# Mutations in a helical minibinder directed at a DUF434 protein

A lysine stood out at the binding site of the target, a DUF434 domain-containing protein from Methanobacteriales. The starting 71-residue minibinder packed against this side chain and paired its charge with an aspartate. All complexes described here were modeled, and every binding outcome is a prediction rather than a measurement.

Target sequence: MSGHYLLDQTQRNYLARKVSSDHTARRRRSRLLVFEDLKGETILVDGYNVLITLESLLYHSDTVLESDDGVLRDTQAVFGKYRPHEDTLSVLDTLMDFLIQAEIKELHFFYDRPVSRSGELAQLTRAVLRKHHLPGEANTTPYVDRELANSGDEVVATSDGPLMDRVKRVVDLPGLIRNRSKISD

Starting binder sequence: GISEELLERLEELLEEVSEIEDKEEKDEGWDEVYEILEEISKAPGSPADHKKFSKIADRVILRLFLSFQDN

The predicted pose of the binder on its target:
Amino acid sequence: MSGHYLLDQTQRNYLARKVSSDHTARRRRSRLLVFEDLKGETILVDGYNVLITLESLLYHSDTVLESDDGVLRDTQAVFGKYRPHEDTLSVLDTLMDFLIQAEIKELHFFYDRPVSRSGELAQLTRAVLRKHHLPGEANTTPYVDRELANSGDEVVATSDGPLMDRVKRVVDLPGLIRNRSKISD
Amino acid sequence: GISEELLERLEELLEEVSEIEDKEEKDEGWDEVYEILEEISKAPGSPADHKKFSKIADRVILRLFLSFQDN
């Protein structure tokens, strides 16, 4: 009876990991806010994470995938190497136009200070905020994850799984933009 | 509407900032540019005022972006 009708230890370990993984992915997916949830909200943005993913979605869509937890992620691993360039302005405009349509209250960007030219990116972001009449700020900090994890009722925009699990309210902005724009003919 | 005095101050400041060589002083000048742009953005206005503001903001953003390419 034992061993003949029961899973061996390896099979049991695999199933336990898969079931827990499936529950984690389902839990994260169910927590993602939708477009209508953003009205009147203050949004705190994991700056490089969101901008890099959105740029990839807009200009390199084959480098983006939807993970099991429902979040779009960039596969190019360019964090730390990203620098402001011509596409950056277009990405920021697209993001802020979308958030204006969502009727958000305020928009705050947090950029990792150790990344080269992060101060310039924060300056560009602040200028684009003013262009769009969006209340908010853009700052560099060495403590992006910590500052975002300490959010109160604000919505946090990130695709970082551990950070998603630590914050109260989370949104996948590149994913929402993809879904509403219908990037197909 | 958009204050003509604020617009004149903004244009003067943009010219001043373009001539600043010291990095720290130039950054402070850009911060002042943003403060003026923010003040302009809060003015009540017609659709024509919003279009005028958008063109001004686009010029400021382009000048800022180009200043980063000057290594």
């Amino acid at each position: 009876m034992s061993g003949h009708y029961l899973l061996d230890q390896t099979q049991r370990n695999y199933l336990a990991r898969k079931v827990s993984s499936d529950h984690t992915a389902r839990r994260r997916r169910s927590r993602l806010l939708v477009f209508e949830d953003l009205k009147g909200e203050t949004i705190l943005v994991d700056g490089y994470n969101v901008l890099i993913t959105l740029e990839s979605l807009l200009y390199h869509s084959d480098t983006v995938l939807e993970s099991d937890d429902g979040v779009l992620r960039d596969t190019q691993a360019v964090f730390g190497k990203y620098r402001p360039h011509e596409d950056t302005l277009s990405v920021l405009d697209t993001l802020m136009d979308f958030l204006i349509q969502a009727e958000i209250k305020e928009l705050h960007f947090f950029y990792d200070r150790p990344v080269s030219r992060s101060g310039e990116l924060a300056q560009l972001t602040r200028a684009v905020l003013r262009k769009h009449h969006l209340p908010g700020e853009a700052n560099t900090t060495p403590y992006v994850d910590r500052e975002l994890a300490n959010s109160g009722d604000e919505v946090v925009a990130t695709s970082d799984g551990p950070l998603m699990d630590r914050v109260k309210r989370v949104v996948d902005l590149p994913g929402l933009i993809r879904n509403r724009s219908k990037i197909s003919d | 509407g958009i204050s003509e005095e604020l617009l004149e101050r903004l244009e003067e400041l943009l010219e001043e900032v373009s001539e600043i060589e010291d990095k720290e002083e130039k950054d402070e000048g850009w911060d002042e540019v943003y403060e003026i742009l923010e003040e302009i953005s809060k003015a009540p206005g017609s659709p024509a005022d919003h279009k005028k503001f958008s063109k001004i903001a686009d010029r400021v953003i382009l000048r800022l972006f180009l200043s980063f390419q000057d290594n």

That lysine, Lys131, lay on a target helix that also carried Glu120, Gln123, Leu124 and Ala127. The binder's third helix ran along this surface, with Asp58 at the lysine, Ile61 on target Leu89, Ala127 and Val128, and Phe65 reaching target His85 and Glu86. Each variant was made from, and compared with, the best design so far, called the working design. All mutations were in the binder, and residues numbered above 71 belong to the target.

## Phe65His

Phe65, in the third helix, lay against target His85, Glu86, Leu89 and Leu124. Its replacement by histidine was predicted to be deleterious and was not kept. The variant could not be placed reliably on the target. A smaller, more polar ring may have been a poor partner for the leucines.

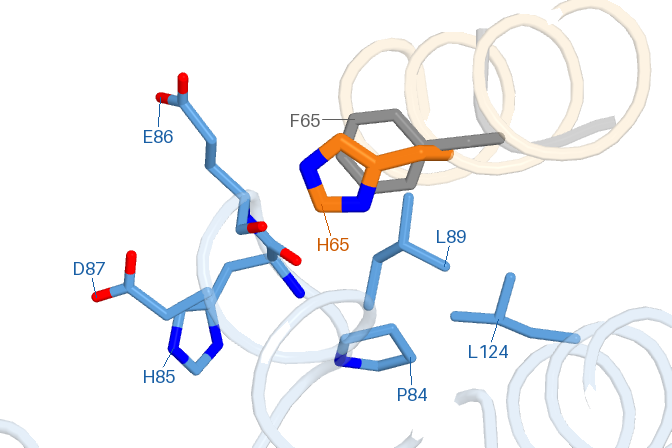
Phe65His near target His85, Glu86, Leu89 and Leu124, with the old side chain in gray, the new one in orange and target residues in blue. Each close-up shows one of several predicted models, with close polar atoms joined by dashes; the discussion ignores those that don't recur across predictions.

## Phe68Leu

Near the end of the same helix, Phe68 touched target Glu120, Gln123 and Leu124. Leucine underperformed in silico, so the starting sequence stood. No dependable binding geometry emerged. The interface as it then was may have relied on the broad surface of the ring.

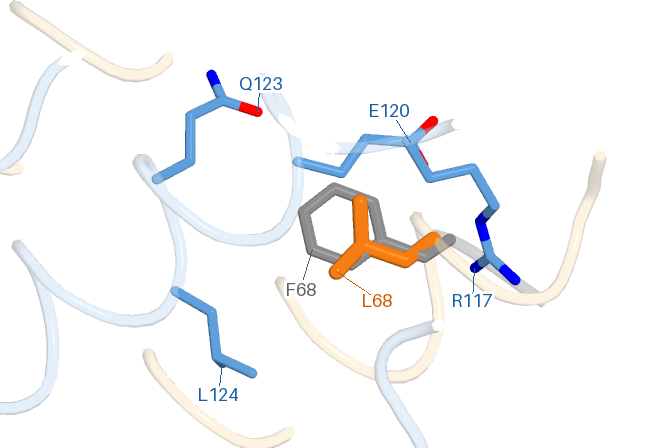
Phe68Leu beside target Arg117, Glu120, Gln123 and Leu124.

## Leu64Phe

Leu64, also in the third helix, rested on target Gln123 and Leu124. Phenylalanine brought a predicted loss and was discarded. The modeled complex was too uncertain to assign contacts, but a rigid ring may have been too bulky where the binder and target helices met.

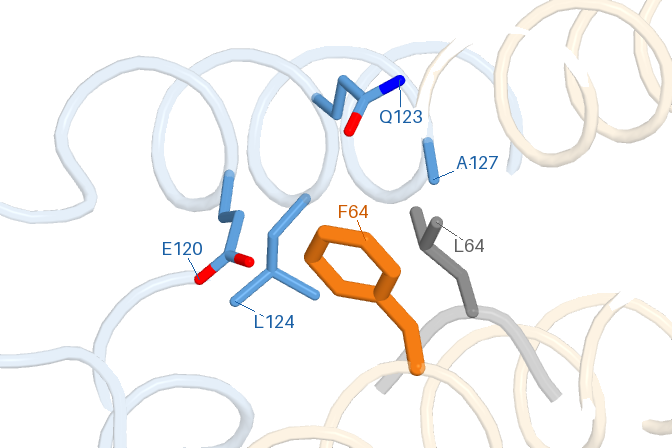
Leu64Phe opposite target Gln123, Leu124 and Ala127.

## Lys23His + Ser41Glu

Both positions lay in the second helix, where Lys23 had no lasting target contact and Ser41 only grazed target His133. The pair was predicted to be beneficial and became the working design.

His23 remained out of contact, whereas Glu41 formed a salt bridge with target Arg130 and both packed against and hydrogen-bonded to His133. A longer, acidic side chain plausibly suited this basic patch, although neither mutation was tested alone. Elsewhere, binder Trp30 met Gln123, Tyr34 met Arg126 and Phe68 met Pro84, while Leu64 lost Leu124 and Phe68 lost Gln123.

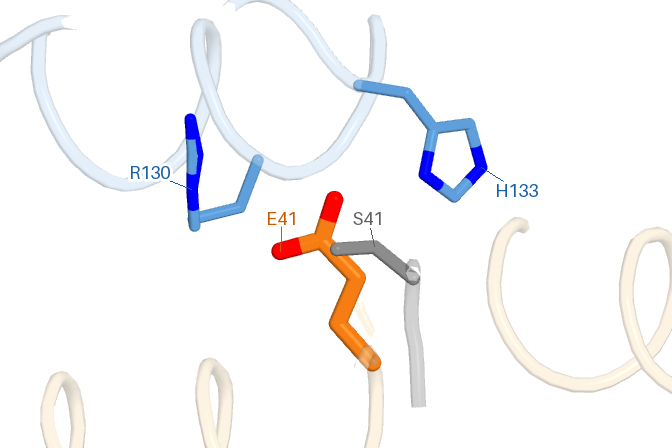
Ser41Glu with target Arg130 and His133.

## Phe68Leu

In this working design, Phe68 lay against target Pro84, Arg117, Glu120 and Leu124, with a backbone hydrogen bond to Arg117. Leucine now produced a large predicted gain and was carried forward.

Leu68 retained all these interactions. Binder Leu64 recovered Leu124, and Ser67 formed hydrogen bonds to Glu120 and, through the backbone, to Arg117. The smaller side chain may have let the helix end settle more closely. Since the same mutation had been unfavorable before Lys23His + Ser41Glu, its value evidently depended on the rest of the binder.

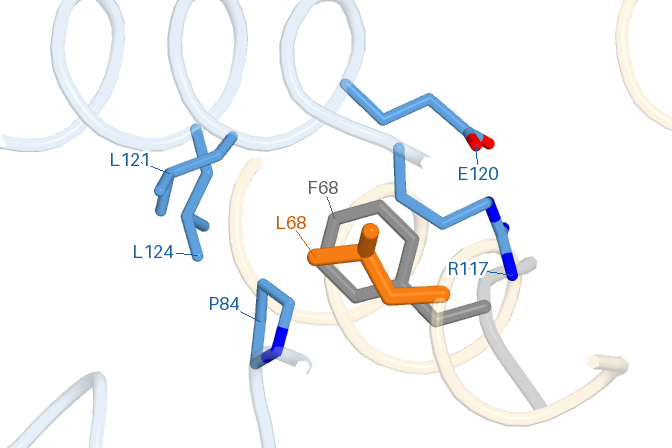
Phe68Leu among target Pro84, Arg117, Glu120 and Leu124.

## Tyr34Leu

Tyr34, in the second helix, packed against target Arg126 and Arg130 and hydrogen-bonded to the latter. The leucine variant outperformed the working design in silico and replaced it.

Leu34 sat on Gln123, Arg126 and Ala127, and binder Asp27 gained a backbone hydrogen bond to Gln123. A compact nonpolar side chain probably fitted the surface around the small Ala127 well enough to outweigh the lost tyrosine hydrogen bond. The Leu37 contact with Ala127 and the Ser67 bond to Glu120 also disappeared.

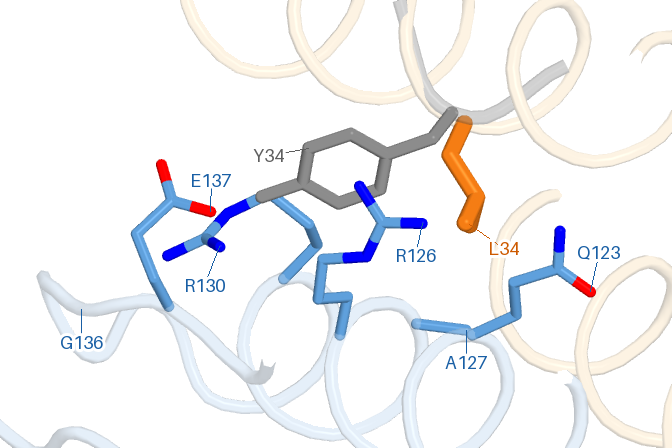
Tyr34Leu facing target Gln123, Arg126, Ala127 and Arg130.

## Leu37Phe + Leu64Ile

Leu37, in the second helix, touched target Arg130, and Leu64 touched Gln123 and Leu124. Together, the mutations were predicted to be deleterious and were dropped.

Phe37 reached Ala127 as well as Arg130, and Ile64 kept the partners of leucine. The backbone hydrogen bond to Arg117 passed from binder Leu68 to Asp70, and Ser67 regained Glu120. These contacts did not explain the loss. Either the bulk of the ring or isoleucine's lower helix propensity could have contributed.

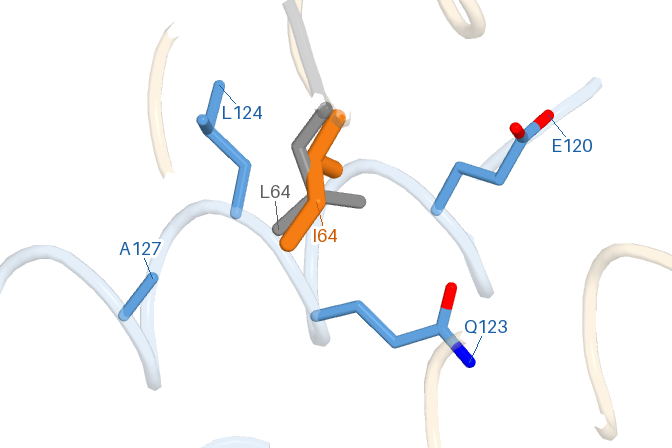
Leu64Ile next to target Gln123 and Leu124.

## Phe65Tyr

Phe65 at this stage contacted target His85, Glu86 and Leu89. Tyrosine was predicted to be neutral, and phenylalanine was retained.

Tyr65 preserved the packing and added a hydrogen bond to the backbone of Glu86, while binder Glu38 came near the like-charged target Glu137. The large ring seemed to be what mattered, and the new bond may only have repaid the cost of removing water from the hydroxyl.

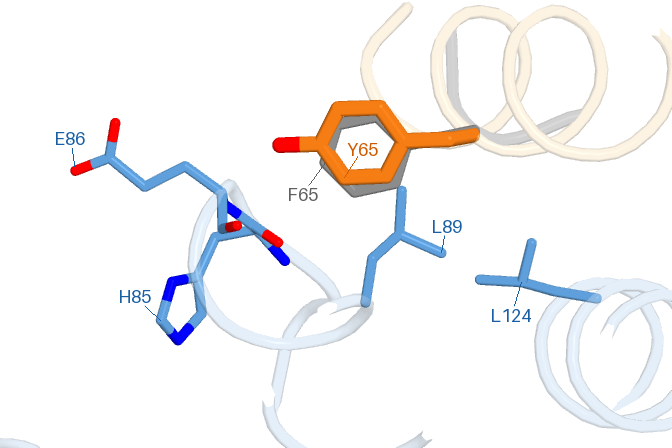
Phe65Tyr against target His85, Glu86, Leu89 and Leu124.

## Asp31Trp

Asp31, in the second helix, hydrogen-bonded to target Gln123 and formed a salt bridge with Arg126. A predicted loss followed its mutation to tryptophan, which was not adopted.

Trp31 packed on the same residues without either polar interaction. Binder Asp27 lost its backbone bond to Gln123, Leu34 lost its packing there, and Leu68 no longer packed on Arg117, although Ser67 regained Glu120. Glu38 again approached Glu137. Bulk was apparently a poor substitute for charge pairing.

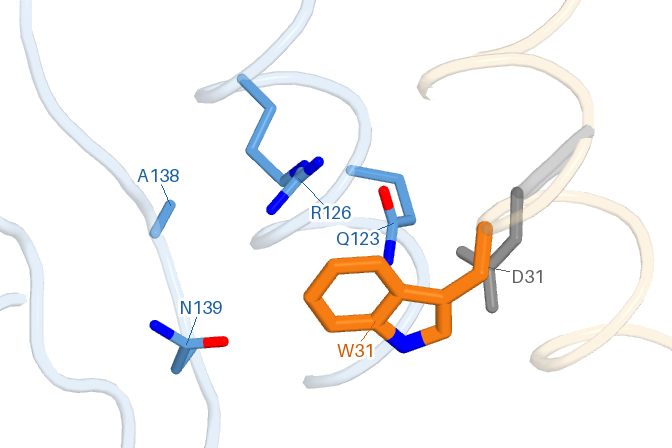
Asp31Trp beside target Gln123 and Arg126.

## Asp27Ser + Gln69Met

Asp27, in the second helix, made backbone and side-chain hydrogen bonds with target Gln123, while Gln69, at the end of the third, just brushed His85. This combination gave a predicted gain and became the working design.

Ser27 kept both bonds, and Met69 packed against target Pro84 and His85. Methionine's flexible, nonpolar chain may have covered this loop better than an amide could, but its contribution was not separated from that of serine. The gain came despite binder Glu38 lying close to Glu137.

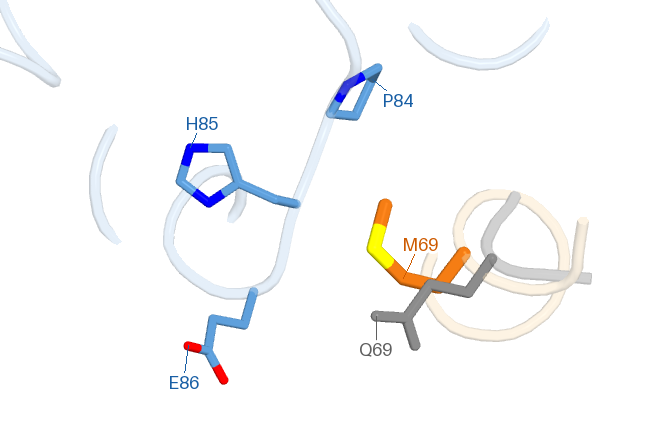
Gln69Met at the target loop containing Pro84, His85 and Glu86.

## Leu64Ala

Leu64 still bridged target Gln123 and Leu124. Shortening it to alanine was predicted to be strongly deleterious, and leucine stayed. The model found no convincing arrangement of the two proteins. A methyl group probably left a gap within the interface, which, together with the phenylalanine result, suggested a narrow tolerance for size.

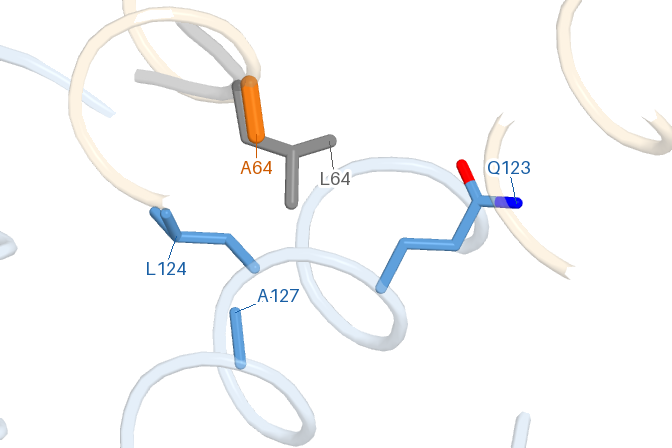
Leu64Ala across from target Gln123, Leu124 and Ala127.

## Asp31Gln + Phe65Ser

Asp31 held target Gln123 and Arg126, and Phe65 covered His85, Glu86, Leu89 and Leu124. The double mutant underperformed in silico and was set aside.

Gln31 made only a hydrogen bond to Arg126, and Ser65 scarcely reached the leucines. Binder Met69 shifted from Pro84 toward Glu86, and Trp30 lost Gln123. Removing either the salt bridge or the ring could account for the result, in keeping with the earlier single mutations.

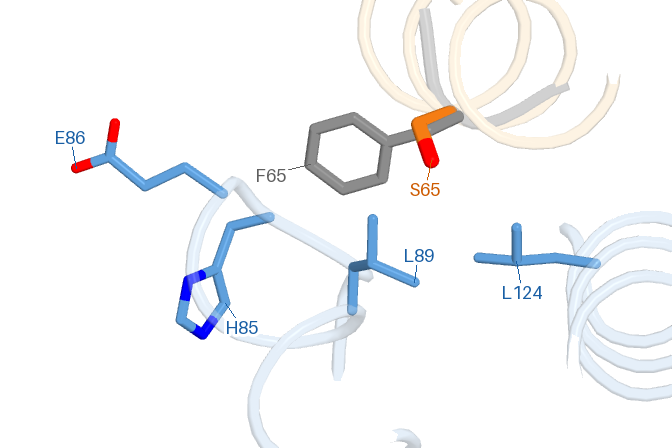
Phe65Ser near target His85, Glu86, Leu89 and Leu124.

## Lys55Pro

Lys55, in the third helix, made no persistent contact with the target. Proline left predicted binding essentially unchanged and was not retained. It likewise touched nothing on the target. Because proline usually disrupts helices, this result was weak evidence that the fold would tolerate it.

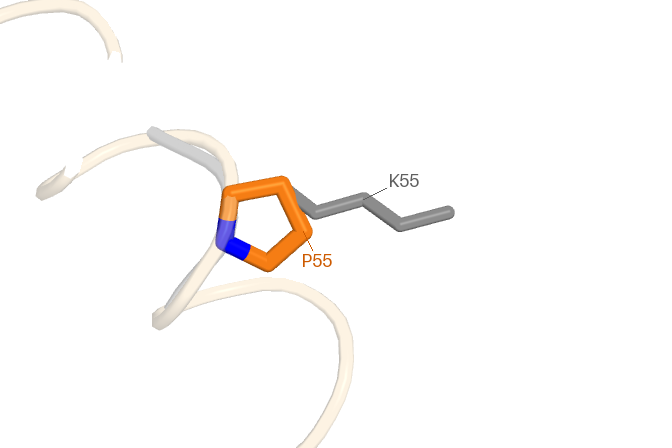
Lys55Pro, with no target residue close enough to be drawn.

## Ala48Glu + Lys51Arg

Ala48 and Lys51 lay early in the third helix, and neither engaged the target steadily. The pair was predicted to be neutral, leaving the working design as it was. Glu48 and Arg51 also found no partners, presumably because they were too distant from the target.

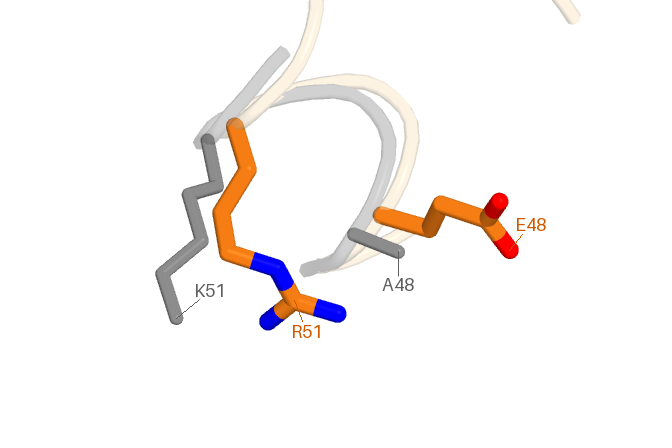
Ala48Glu + Lys51Arg, with no target residue near enough to appear.

## Leu34Phe + Leu68Ala

Leu34 packed on target Gln123, Arg126 and Ala127. Leu68 packed on Pro84, Arg117 and Glu120 and made a backbone hydrogen bond to Arg117. Changing both caused a large predicted loss, and the variant was rejected.

No trustworthy complex was obtained. Phenylalanine may have crowded a position where leucine had surpassed tyrosine, or alanine may have left too little side chain to anchor the helix end. The two effects could not be distinguished.

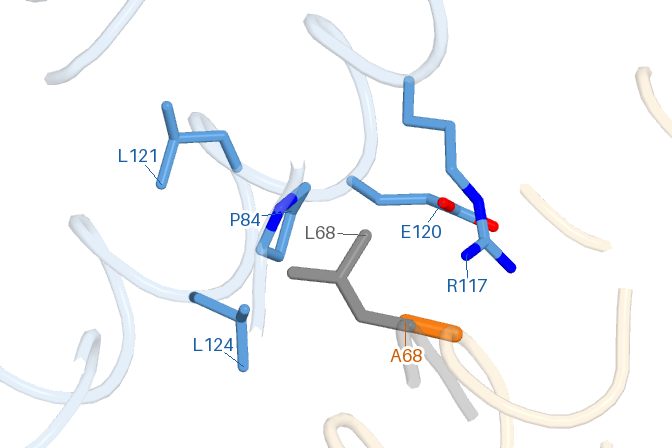
Leu68Ala amid target Pro84, Arg117, Glu120 and Leu124.

## The resulting design and the preferences of the target

The best design carried Lys23His + Asp27Ser + Tyr34Leu + Ser41Glu + Phe68Leu + Gln69Met. It far outperformed the starting binder in silico, and its interface was modeled with confidence.

Final binder sequence: GISEELLERLEELLEEVSEIEDHEEKSEGWDEVLEILEEIEKAPGSPADHKKFSKIADRVILRLFLSLMDN

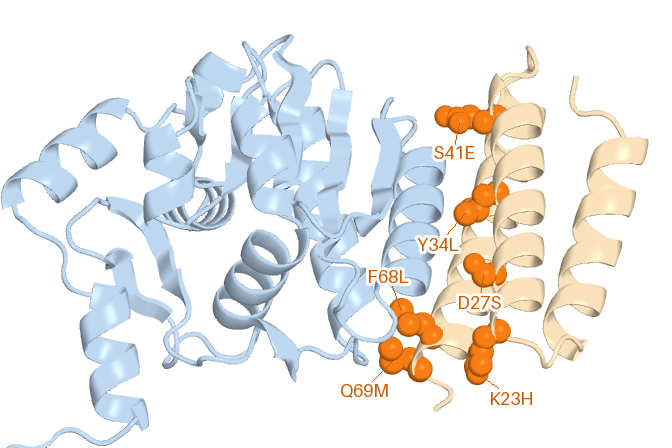
The final complex, with the target in pale blue, the binder in pale orange and side chains that differ from the start as orange spheres.

The predictions favored a nonpolar center fitted closely to the target helix. This meant leucine at binder position 34 over Ala127, leucine at 64 against Gln123 and Leu124, and phenylalanine or tyrosine at 65 beside Leu89. Leucine was preferred at 68, near Pro84 and Arg117, but only after other mutations were in place. Methionine at 69 extended the packing to Pro84 and His85, with support from a paired mutation only.

Around this center, the models favored acidic side chains facing the target's basic ones: Asp31 at Arg126 and, again from a paired mutation, Glu41 at Arg130 and His133. Serine sufficed at 27 to hydrogen-bond with Gln123. The Asp58 salt bridge to Lys131 and the packing of Phe53 and Ile61 persisted but were never tested.

The predictions argued against enlarging or shortening Leu64, putting smaller polar residues at 65, trading the charge at 31 for bulk, and combining an aromatic ring at 34 with alanine at 68. Mutations at 48, 51 and 55, away from the interface, offered no predicted benefit.